The target is HicA, the toxin of a toxin-antitoxin system from Pseudomonadota.

Target sequence: MKSRHRKTLEAIFRTPTSAAVVFSDIEALVIHLGGQVLEREGSRVRLVLGDVQWRCHRPPSGKEAKKYQVEEAREFLQRAGVEP

Starting antibody Fv, numbered sequentially along each chain: VH: DVQLQESGPSLVKPSQTLSLTCSVTGDSDDLAARSWIRKFPGNRLEYMGFVGYRDRTDYNPSLKSRISITRDTSKNQYYLDLNSVTTEDTATYYCANGDYDYWGQGTLVTVSA VL: DIVLTQSPATLSVTPGNSVSLSCRASQSVYKYLHWYQQKSHESPRLLIKYASTLASGIPSRFSGSGSGTDFTLSINSVETEDFGMYFCQQRVSPRVTFGGGTKLEIK

Modelled complex:
């Protein structure tokens, strides 16, 4: 049985890049992994995991991340050593 | 829902190693970071450290020479070892999720000759 | 280390009245300040996250405010089940720290 966070991780790494990943699920995954979500001015957020950071813009509440954001999240997780 | 339960000895002698287990149910994945926190007599809380994905750890510098936090994902268990204890280590020990929304009930460990 | 100073150390209140608890940080923690309640023989319970967001299942009589270095937990119309310890916690970095606590007791 796969957890919600395991499912999110797999979705982020799926090819071709998914348009269905909800941004707040990415944030929840990072927190679950022991990272942080640091809110800045406006829609800006910085996700931190270990010594790796990802700066991005949070979409409106409940919306999917753009494909390029999913790709950036994937790269962020890879640099942090997280794999599906 | 996730449940965490601490277990281990309630009495440890000075200079020994304190070893505790955090057993987790309701969440069965190896992605979770779990933290150890202790509460001293007098209600002071101290973050001890965590272990997370790929066995990454972070330790409170005040404990770094004495602490080891490990996990066994097949058992969904997380372990705390604190070496060379003194009476100053008497506390209630808790494990918690990485976002601290769920905590175990805590286990009192007394260090006494 | 980021030091969190809670005041007062003890707060006596008659049920039905409102109270405010203070937490001050030694340096800015932005809004990454969280509040916990701990009653006798219980584990800490998350009340407020990110300075002002109620945690799931927490009654609306609890509220939080502040940013930077000065934070307040408010309890509107204190109920008998609210007596106990209250702690603030910062999570600006992985190494979290806690305040010394405020004991809320019946007057």
């Amino acid at each position: 049985m796969k957890s919600r966070h395991r499912k999110t991780l797999e979705a982020i790494f799926r090819t071709p890049t998914s348009a269905a990943v909800v941004f707040s699920d990415i944030e929840a995954l990072v927190i679950h992994l022991g990272g942080q979500v640091l809110e800045r001015e406006g829609s800006r957020v910085r996700l931190v995991l270990g010594d790796v950071q990802w700066r991005c813009h949070r979409p409106p509440s409940g919306k999917e991340a753009k494909k390029y954001q999913v790709e950036e999240a994937r790269e962020f997780l890879q640099r942090a050593g997280v794999e599906p | 829902d996730v449940q965490l339960q601490e277990s281990g000895p309630s009495l440890v002698k000075p200079s020994q190693t304190l070893s505790l287990t955090c057993s987790v149910t309701g969440d069965s994945d190896d992605l979770a970071a779990r933290s150890w926190i202790r509460k001293f007599p007098g209600n002071r809380l101290e973050y001890m450290g965590f272990v997370g994905y790929r066995d990454r750890t972070d330790y409170n510098p005040s404990l770094k020479s004495r602490i080891s936090i490990t996990r066994d994902t097949s058992k969904n268990q997380y372990y705390l070892d604190l070496n060379s204890v003194t009476t100053e280590d008497t506390a209630t020990y808790y494990c918690a999720n990485g976002d601290y929304d769920y905590w175990g009930q805590g286990t009192l460990v007394t260090v006494s000759a | 280390d980021i030091v969190l100073t809670q005041s007062p150390a003890t707060l006596s209140v008659t049920p039905g009245n409102s109270v405010s608890l203070s937490c001050r940080a030694s340096q800015s923690v932005y809004k990454y300040l969280h509040w916990y309640q701990q009653k006798s023989h219980e584990s800490p319970r998350l009340l407020i996250k990110y300075a002002s967001t109620l945690a799931s299942g927490i009654p609306s009589r609890f509220s939080g405010s502040g940013s930077g270095t000065d934070f307040t937990l408010s309890i509107n119309s204190v109920e008998t089940e609210d007596f106990g310890m209250y702690f603030c916690q910062q999570r600006v970095s992985p190494r979290v720290t806690f305040g010394g606590g405020t004991k809320l007791e019946i007057k």

All structures and binding effects described here are computed predictions, not measurements.

Trial 1: What does heavy L31K + light Y50F do to the starting design?

Prediction: The modelled interface deteriorates sharply, leaving no reliable pose. Heavy L31, in CDR-H1, nestles against target H5, R6, L9 and L33, so lysine may be bringing a positive charge to a partly greasy, already basic patch. Light Y50 only grazes the target, but its mutation could also contribute.

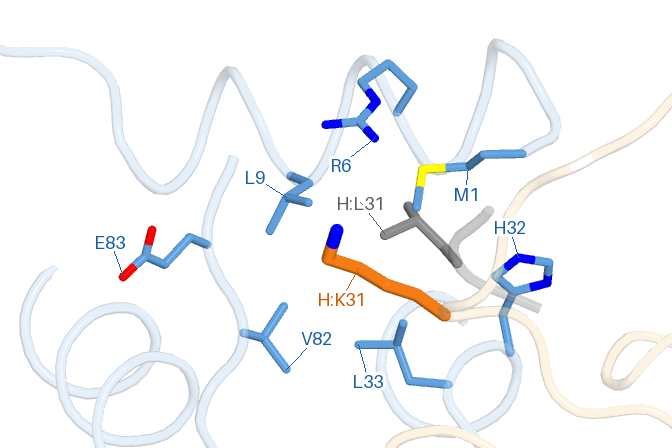
Heavy L31K near target R6, L9 and L33, with the old side chain gray, the new one orange and target residues blue. Here and below, any dashes link polar atoms that lie close in one sampled model; the text counts only contacts that most of the models share.

Trial 2: How does heavy S28M+L31N + light Y32W+Y50W fare?

Prediction: It fares far worse, and the antibody cannot be placed with confidence. Asparagine makes heavy 31 polar, while tryptophan adds bulk where light Y32 lies against target L38 and E39. Either could disturb the fit. Heavy S28 and light Y50 have little contact to lose.

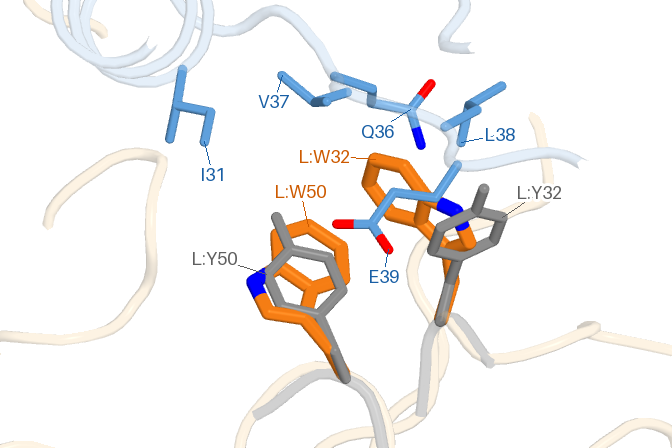
Light Y32W+Y50W, laid onto the earlier pose, near target I31, V37, L38 and E39.

Trial 3: What happens with heavy D29F+D30N?

Prediction: The modelled interface deteriorates badly, with no dependable pose. In the parent sequence, heavy D29 hydrogen-bonds to target S3 and H32, and heavy D30 forms a salt bridge with target R6. Phenylalanine cannot supply those bonds and asparagine has no charge, which plausibly explains the loss.

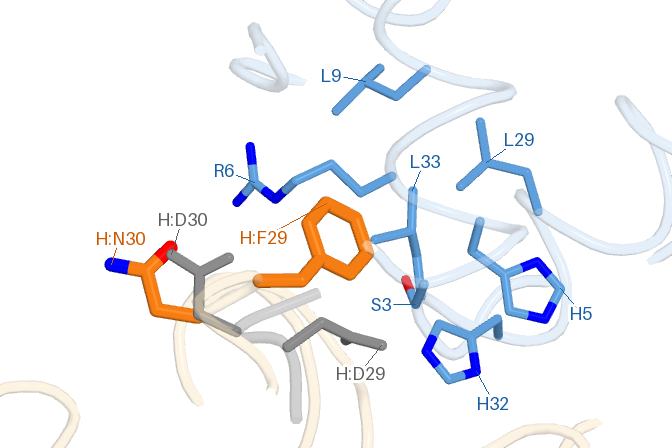
Heavy D29F+D30N beside target S3, R6 and H32.

Trial 4: What about heavy L31V+A32G+R54G + light S93G?

Prediction: The result is a steep deterioration and an uncertain pose. All four side chains shrink, including heavy A32, which rests on target H32, and heavy R54, which bonds to the backbone of target G81. Lost packing and floppier, glycine-rich loops are both possible causes.

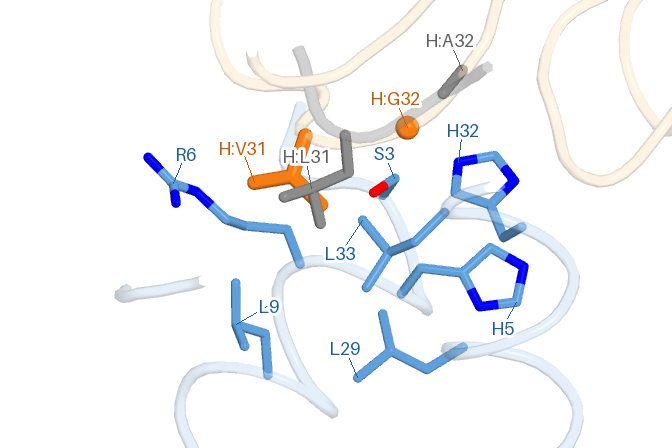
Heavy L31V+A32G near target H5, L9, H32 and L33.

Trial 5: Where does heavy D30S+L31N+A32G + light Y50L lead?

Prediction: The modelled interface is much poorer, and its new contacts are too uncertain to read. The heavy mutations remove the charge facing target R6 and the nonpolar side chains beside it. That seems a likelier cause than the change at peripheral light Y50, though nothing separates them.

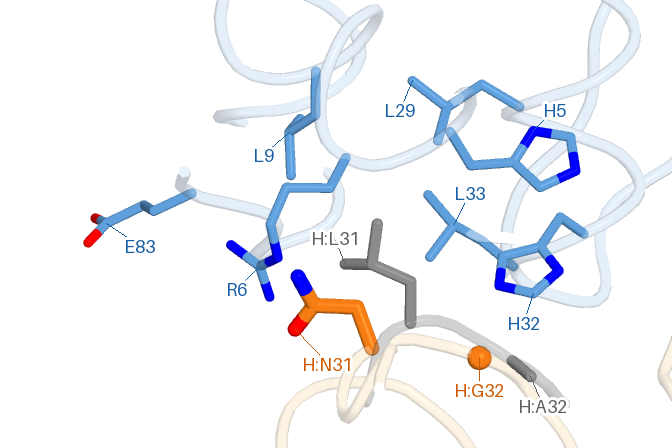
Heavy L31N+A32G with target R6, L9, H32 and L33.

Trial 6: What is the effect of heavy D29P+D30Y+F50G + light P94G?

Prediction: The modelled interface deteriorates severely, and no trustworthy pose emerges. The aspartates that engage target S3, R6 and H32 are gone, and proline may reshape their loop. Heavy F50 and light P94 only brush the target, although glycines there could loosen the antibody itself.

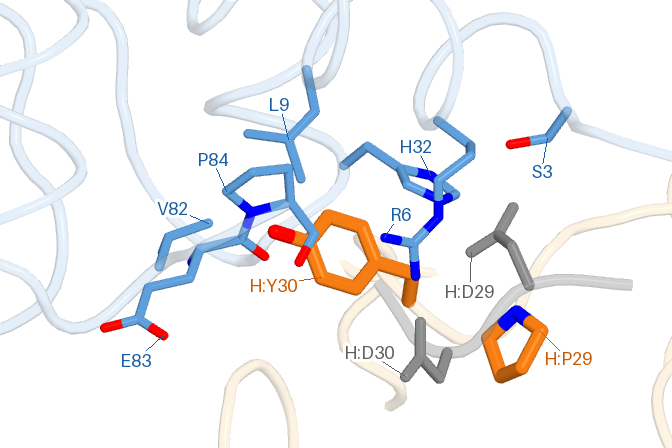
Heavy D29P+D30Y, laid onto the earlier pose, near target S3, R6 and H32.

Trial 7: How does heavy Y53V+R56W, in CDR-H2, compare?

Prediction: The modelled interface holds about level, so the starting design remains the parent sequence. Valine still touches target L33 and V82 but loses tyrosine's bond to the target E83 backbone. Tryptophan trades a bond to the target A80 backbone for packing against target L49, G50 and A80. These gains and losses may cancel.

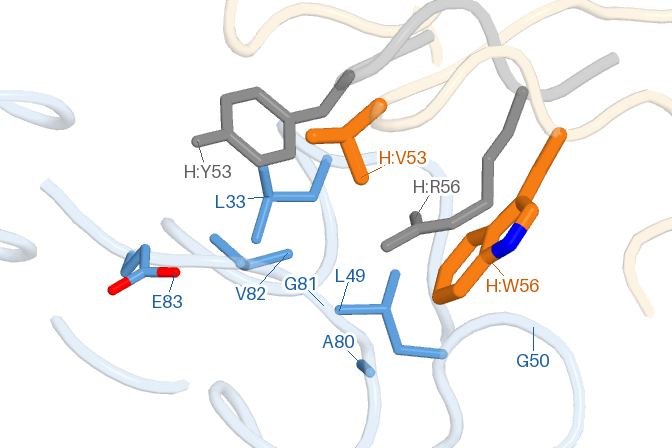
Heavy Y53V+R56W among target L33, L49, G50, A80 and V82.

Trial 8: What comes of heavy G52S+D99P + light V92E+P94Q?

Prediction: The modelled interface improves, and all four mutations enter the parent sequence. Heavy S52 adds a hydrogen bond to the target L33 backbone. Heavy P99 rests on target I31 as aspartate did, perhaps suiting that greasy neighbor better. Light 92 keeps its backbone bond to target Q36, light R91 loses its own, and light 94 remains marginal. No single mutation can take the credit.

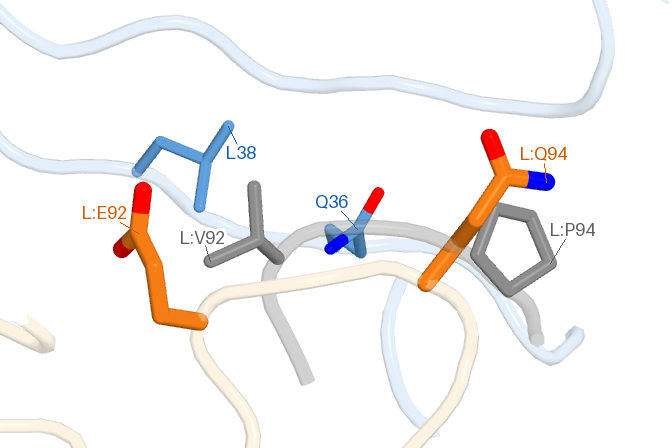
Light V92E+P94Q beside target Q36 and L38.

Trial 9: What does light Y32H do alone?

Prediction: The modelled interface improves greatly, and the mutation is carried forward. Like tyrosine, this CDR-L1 histidine lies against target L38 and E39 and bonds to the E39 backbone. Light R91 regains its backbone bond to target Q36. The smaller ring might let the light chain settle, but such similar contacts hardly explain so large a gain.

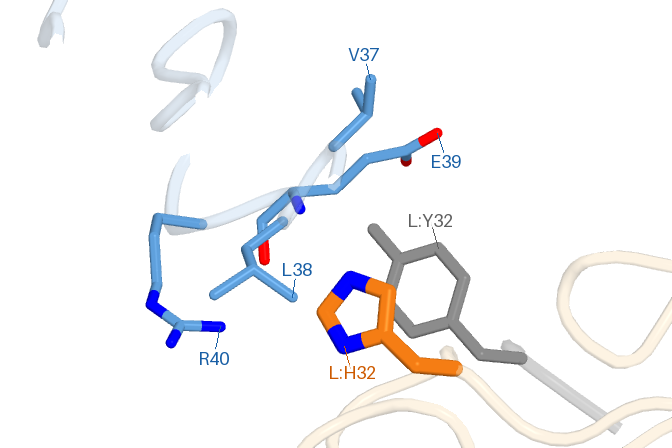
Light Y32H against target L38 and E39.

Trial 10: How about heavy R34Y + light V96P?

Prediction: This pair improves the modelled interface and joins the parent sequence. Neither position steadily touches HicA before or after, so the effect is presumably indirect, perhaps through loop shape. Among other shifts, heavy D29 gains packing against target H32, heavy L31 exchanges target L33 for H5, and heavy Y53 bonds to the backbone of target E83 instead of A80.

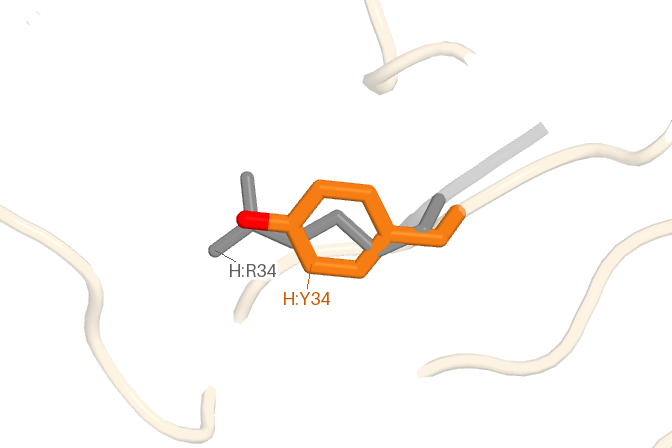
Heavy R34Y, with no target residue close enough to draw.

Trial 11: What follows from light Y30R?

Prediction: Little changes in the modelled interface, and the parent sequence keeps tyrosine. Both side chains lean on target R40. Arginine brings like charges close together, but the retained packing may make that tolerable.

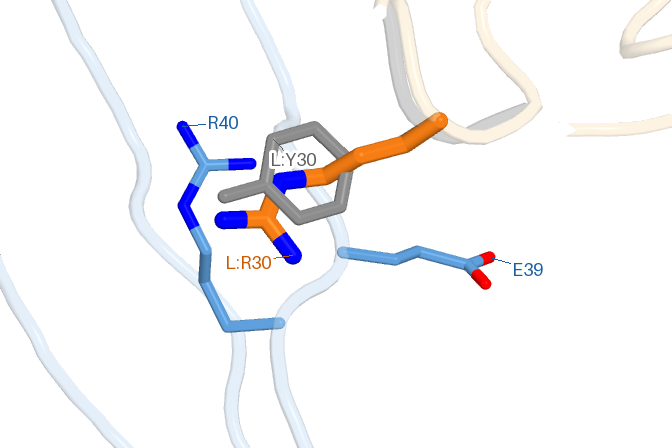
Light Y30R beside target E39 and R40.

Trial 12: What happens when light H32Y restores the original tyrosine?

Prediction: The modelled interface is essentially unchanged, and histidine stays. Tyrosine keeps the contact with target L38 and the bond to the target E39 backbone, though it no longer packs against E39. Histidine's earlier advantage does not reappear, so it may depend on the surrounding sequence.

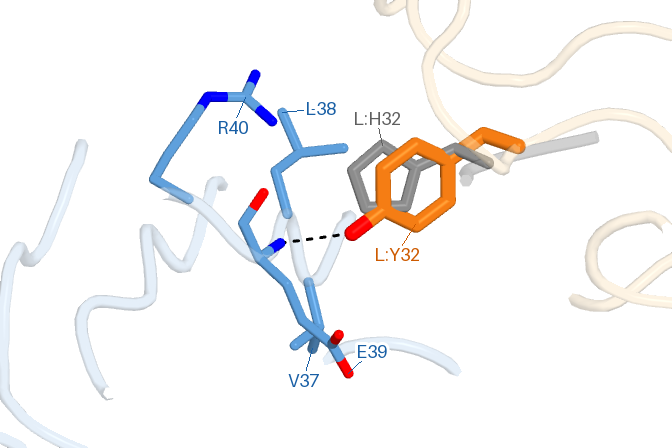
Light H32Y near target L38 and E39.

Trial 13: How does heavy Y53R+G98R + light H32K+S93L turn out?

Prediction: The modelled interface deteriorates dramatically, without a credible pose. In the parent sequence, heavy Y53 covers target L33 and V82, heavy G98 skims target I31, and light H32 meets target L38. Positive charges beside these hydrophobic residues may be costly. Light S93L could also disturb a backbone bond to target Q36.

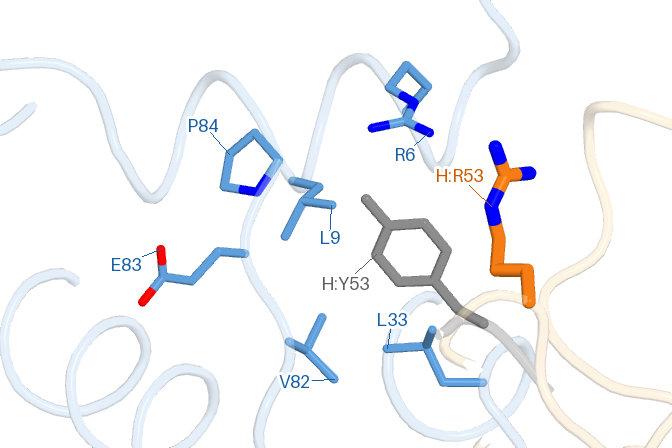
Heavy Y53R, laid onto the earlier pose, near target L33, V82 and E83.

Trial 14: What does light H32Q bring?

Prediction: The modelled interface stays about even, and the mutation is not kept. Glutamine loses packing against target E39 but still touches target L38 and bonds to the E39 backbone, while some heavy chain contacts rearrange. Histidine, tyrosine and glutamine can all donate that hydrogen bond, which may matter more than having a ring.

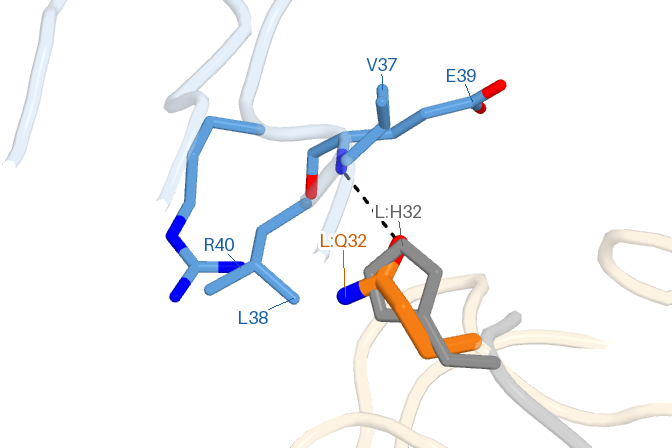
Light H32Q alongside target L38 and E39.

Trial 15: What results from heavy D29Y+L31Q+R54K + light Y50S?

Prediction: The modelled interface deteriorates greatly, and the pose shifts. Heavy 29 loses its hold on target S3 and H32, while heavy 31 leaves target H5, R6 and L9 to bond with the target H32 backbone. The heavy D30 salt bridge and heavy A33 backbone bond also disappear, and light S50 makes no steady contact. New contacts, including a salt bridge from heavy K54 to target E83, apparently cannot compensate.

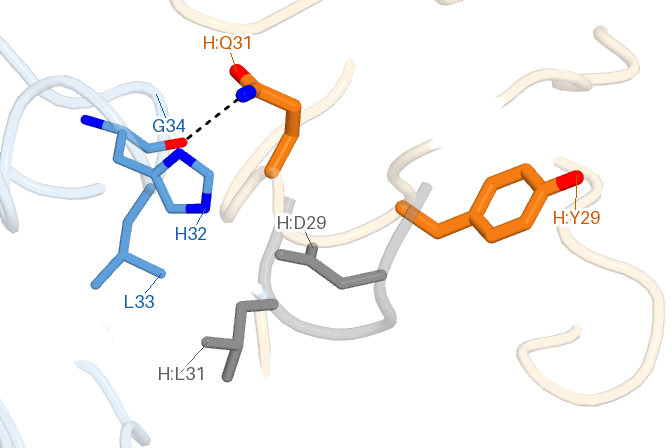
Heavy D29Y+L31Q near target H32, L33 and G34, with the old binder laid onto the new pose.

Trial 16: What is the effect of light Q94P, a return to proline?

Prediction: The modelled interface holds steady, and the parent sequence stands. Glutamine grazes target Q36 and G50, and proline only Q36. This suggests that light P94Q contributes little to the gain in trial 8.

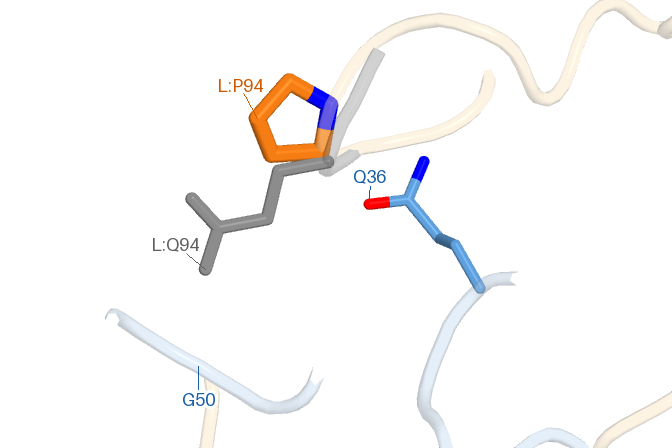
Light Q94P near target Q36 and G50.

The best design is the one from trial 10, carrying heavy R34Y+G52S+D99P + light Y32H+V92E+P94Q+V96P. Its interface is confidently predicted and far better than the starting one.

Final sequence: VH: DVQLQESGPSLVKPSQTLSLTCSVTGDSDDLAAYSWIRKFPGNRLEYMGFVSYRDRTDYNPSLKSRISITRDTSKNQYYLDLNSVTTEDTATYYCANGPYDYWGQGTLVTVSA VL: DIVLTQSPATLSVTPGNSVSLSCRASQSVYKHLHWYQQKSHESPRLLIKYASTLASGIPSRFSGSGSGTDFTLSINSVETEDFGMYFCQQRESQRPTFGGGTKLEIK

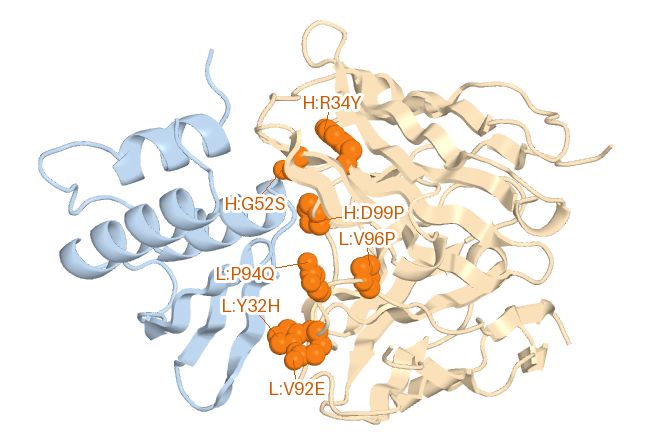
The final complex, with HicA pale blue, the antibody pale orange and side chains that differ from the start as orange spheres.

So what does HicA want from a binder? In CDR-H1, the predictions favor aspartates at heavy 29 and 30 facing target S3, H32 and R6, leucine at heavy 31 against the first target helix, and alanines at heavy 32 and 33 beside target H32. The best design also has a small hydrogen-bond donor at heavy 52, hydrophobic surface at heavy 53 over target L33 and V82, and proline at heavy 99 on target I31. Heavy Y34 and light P96 help as a pair without steady target contact.

Along the target strand from Q36 to R40, the predictions favor a neutral hydrogen-bond donor at light 32. The best model adds backbone bonds from light 91 to 93 to target Q36, and pairs light K31 with target E39 and light E92 with target R40. Light 30 and 94 tolerate the alternatives tried alone.

The predictions argue against removing the heavy 29 and 30 aspartates, making heavy 31 smaller or polar, introducing several glycines, or crowding positive charges beside hydrophobic patches. Each warning comes from combined mutations, so the cost of any one change remains uncertain.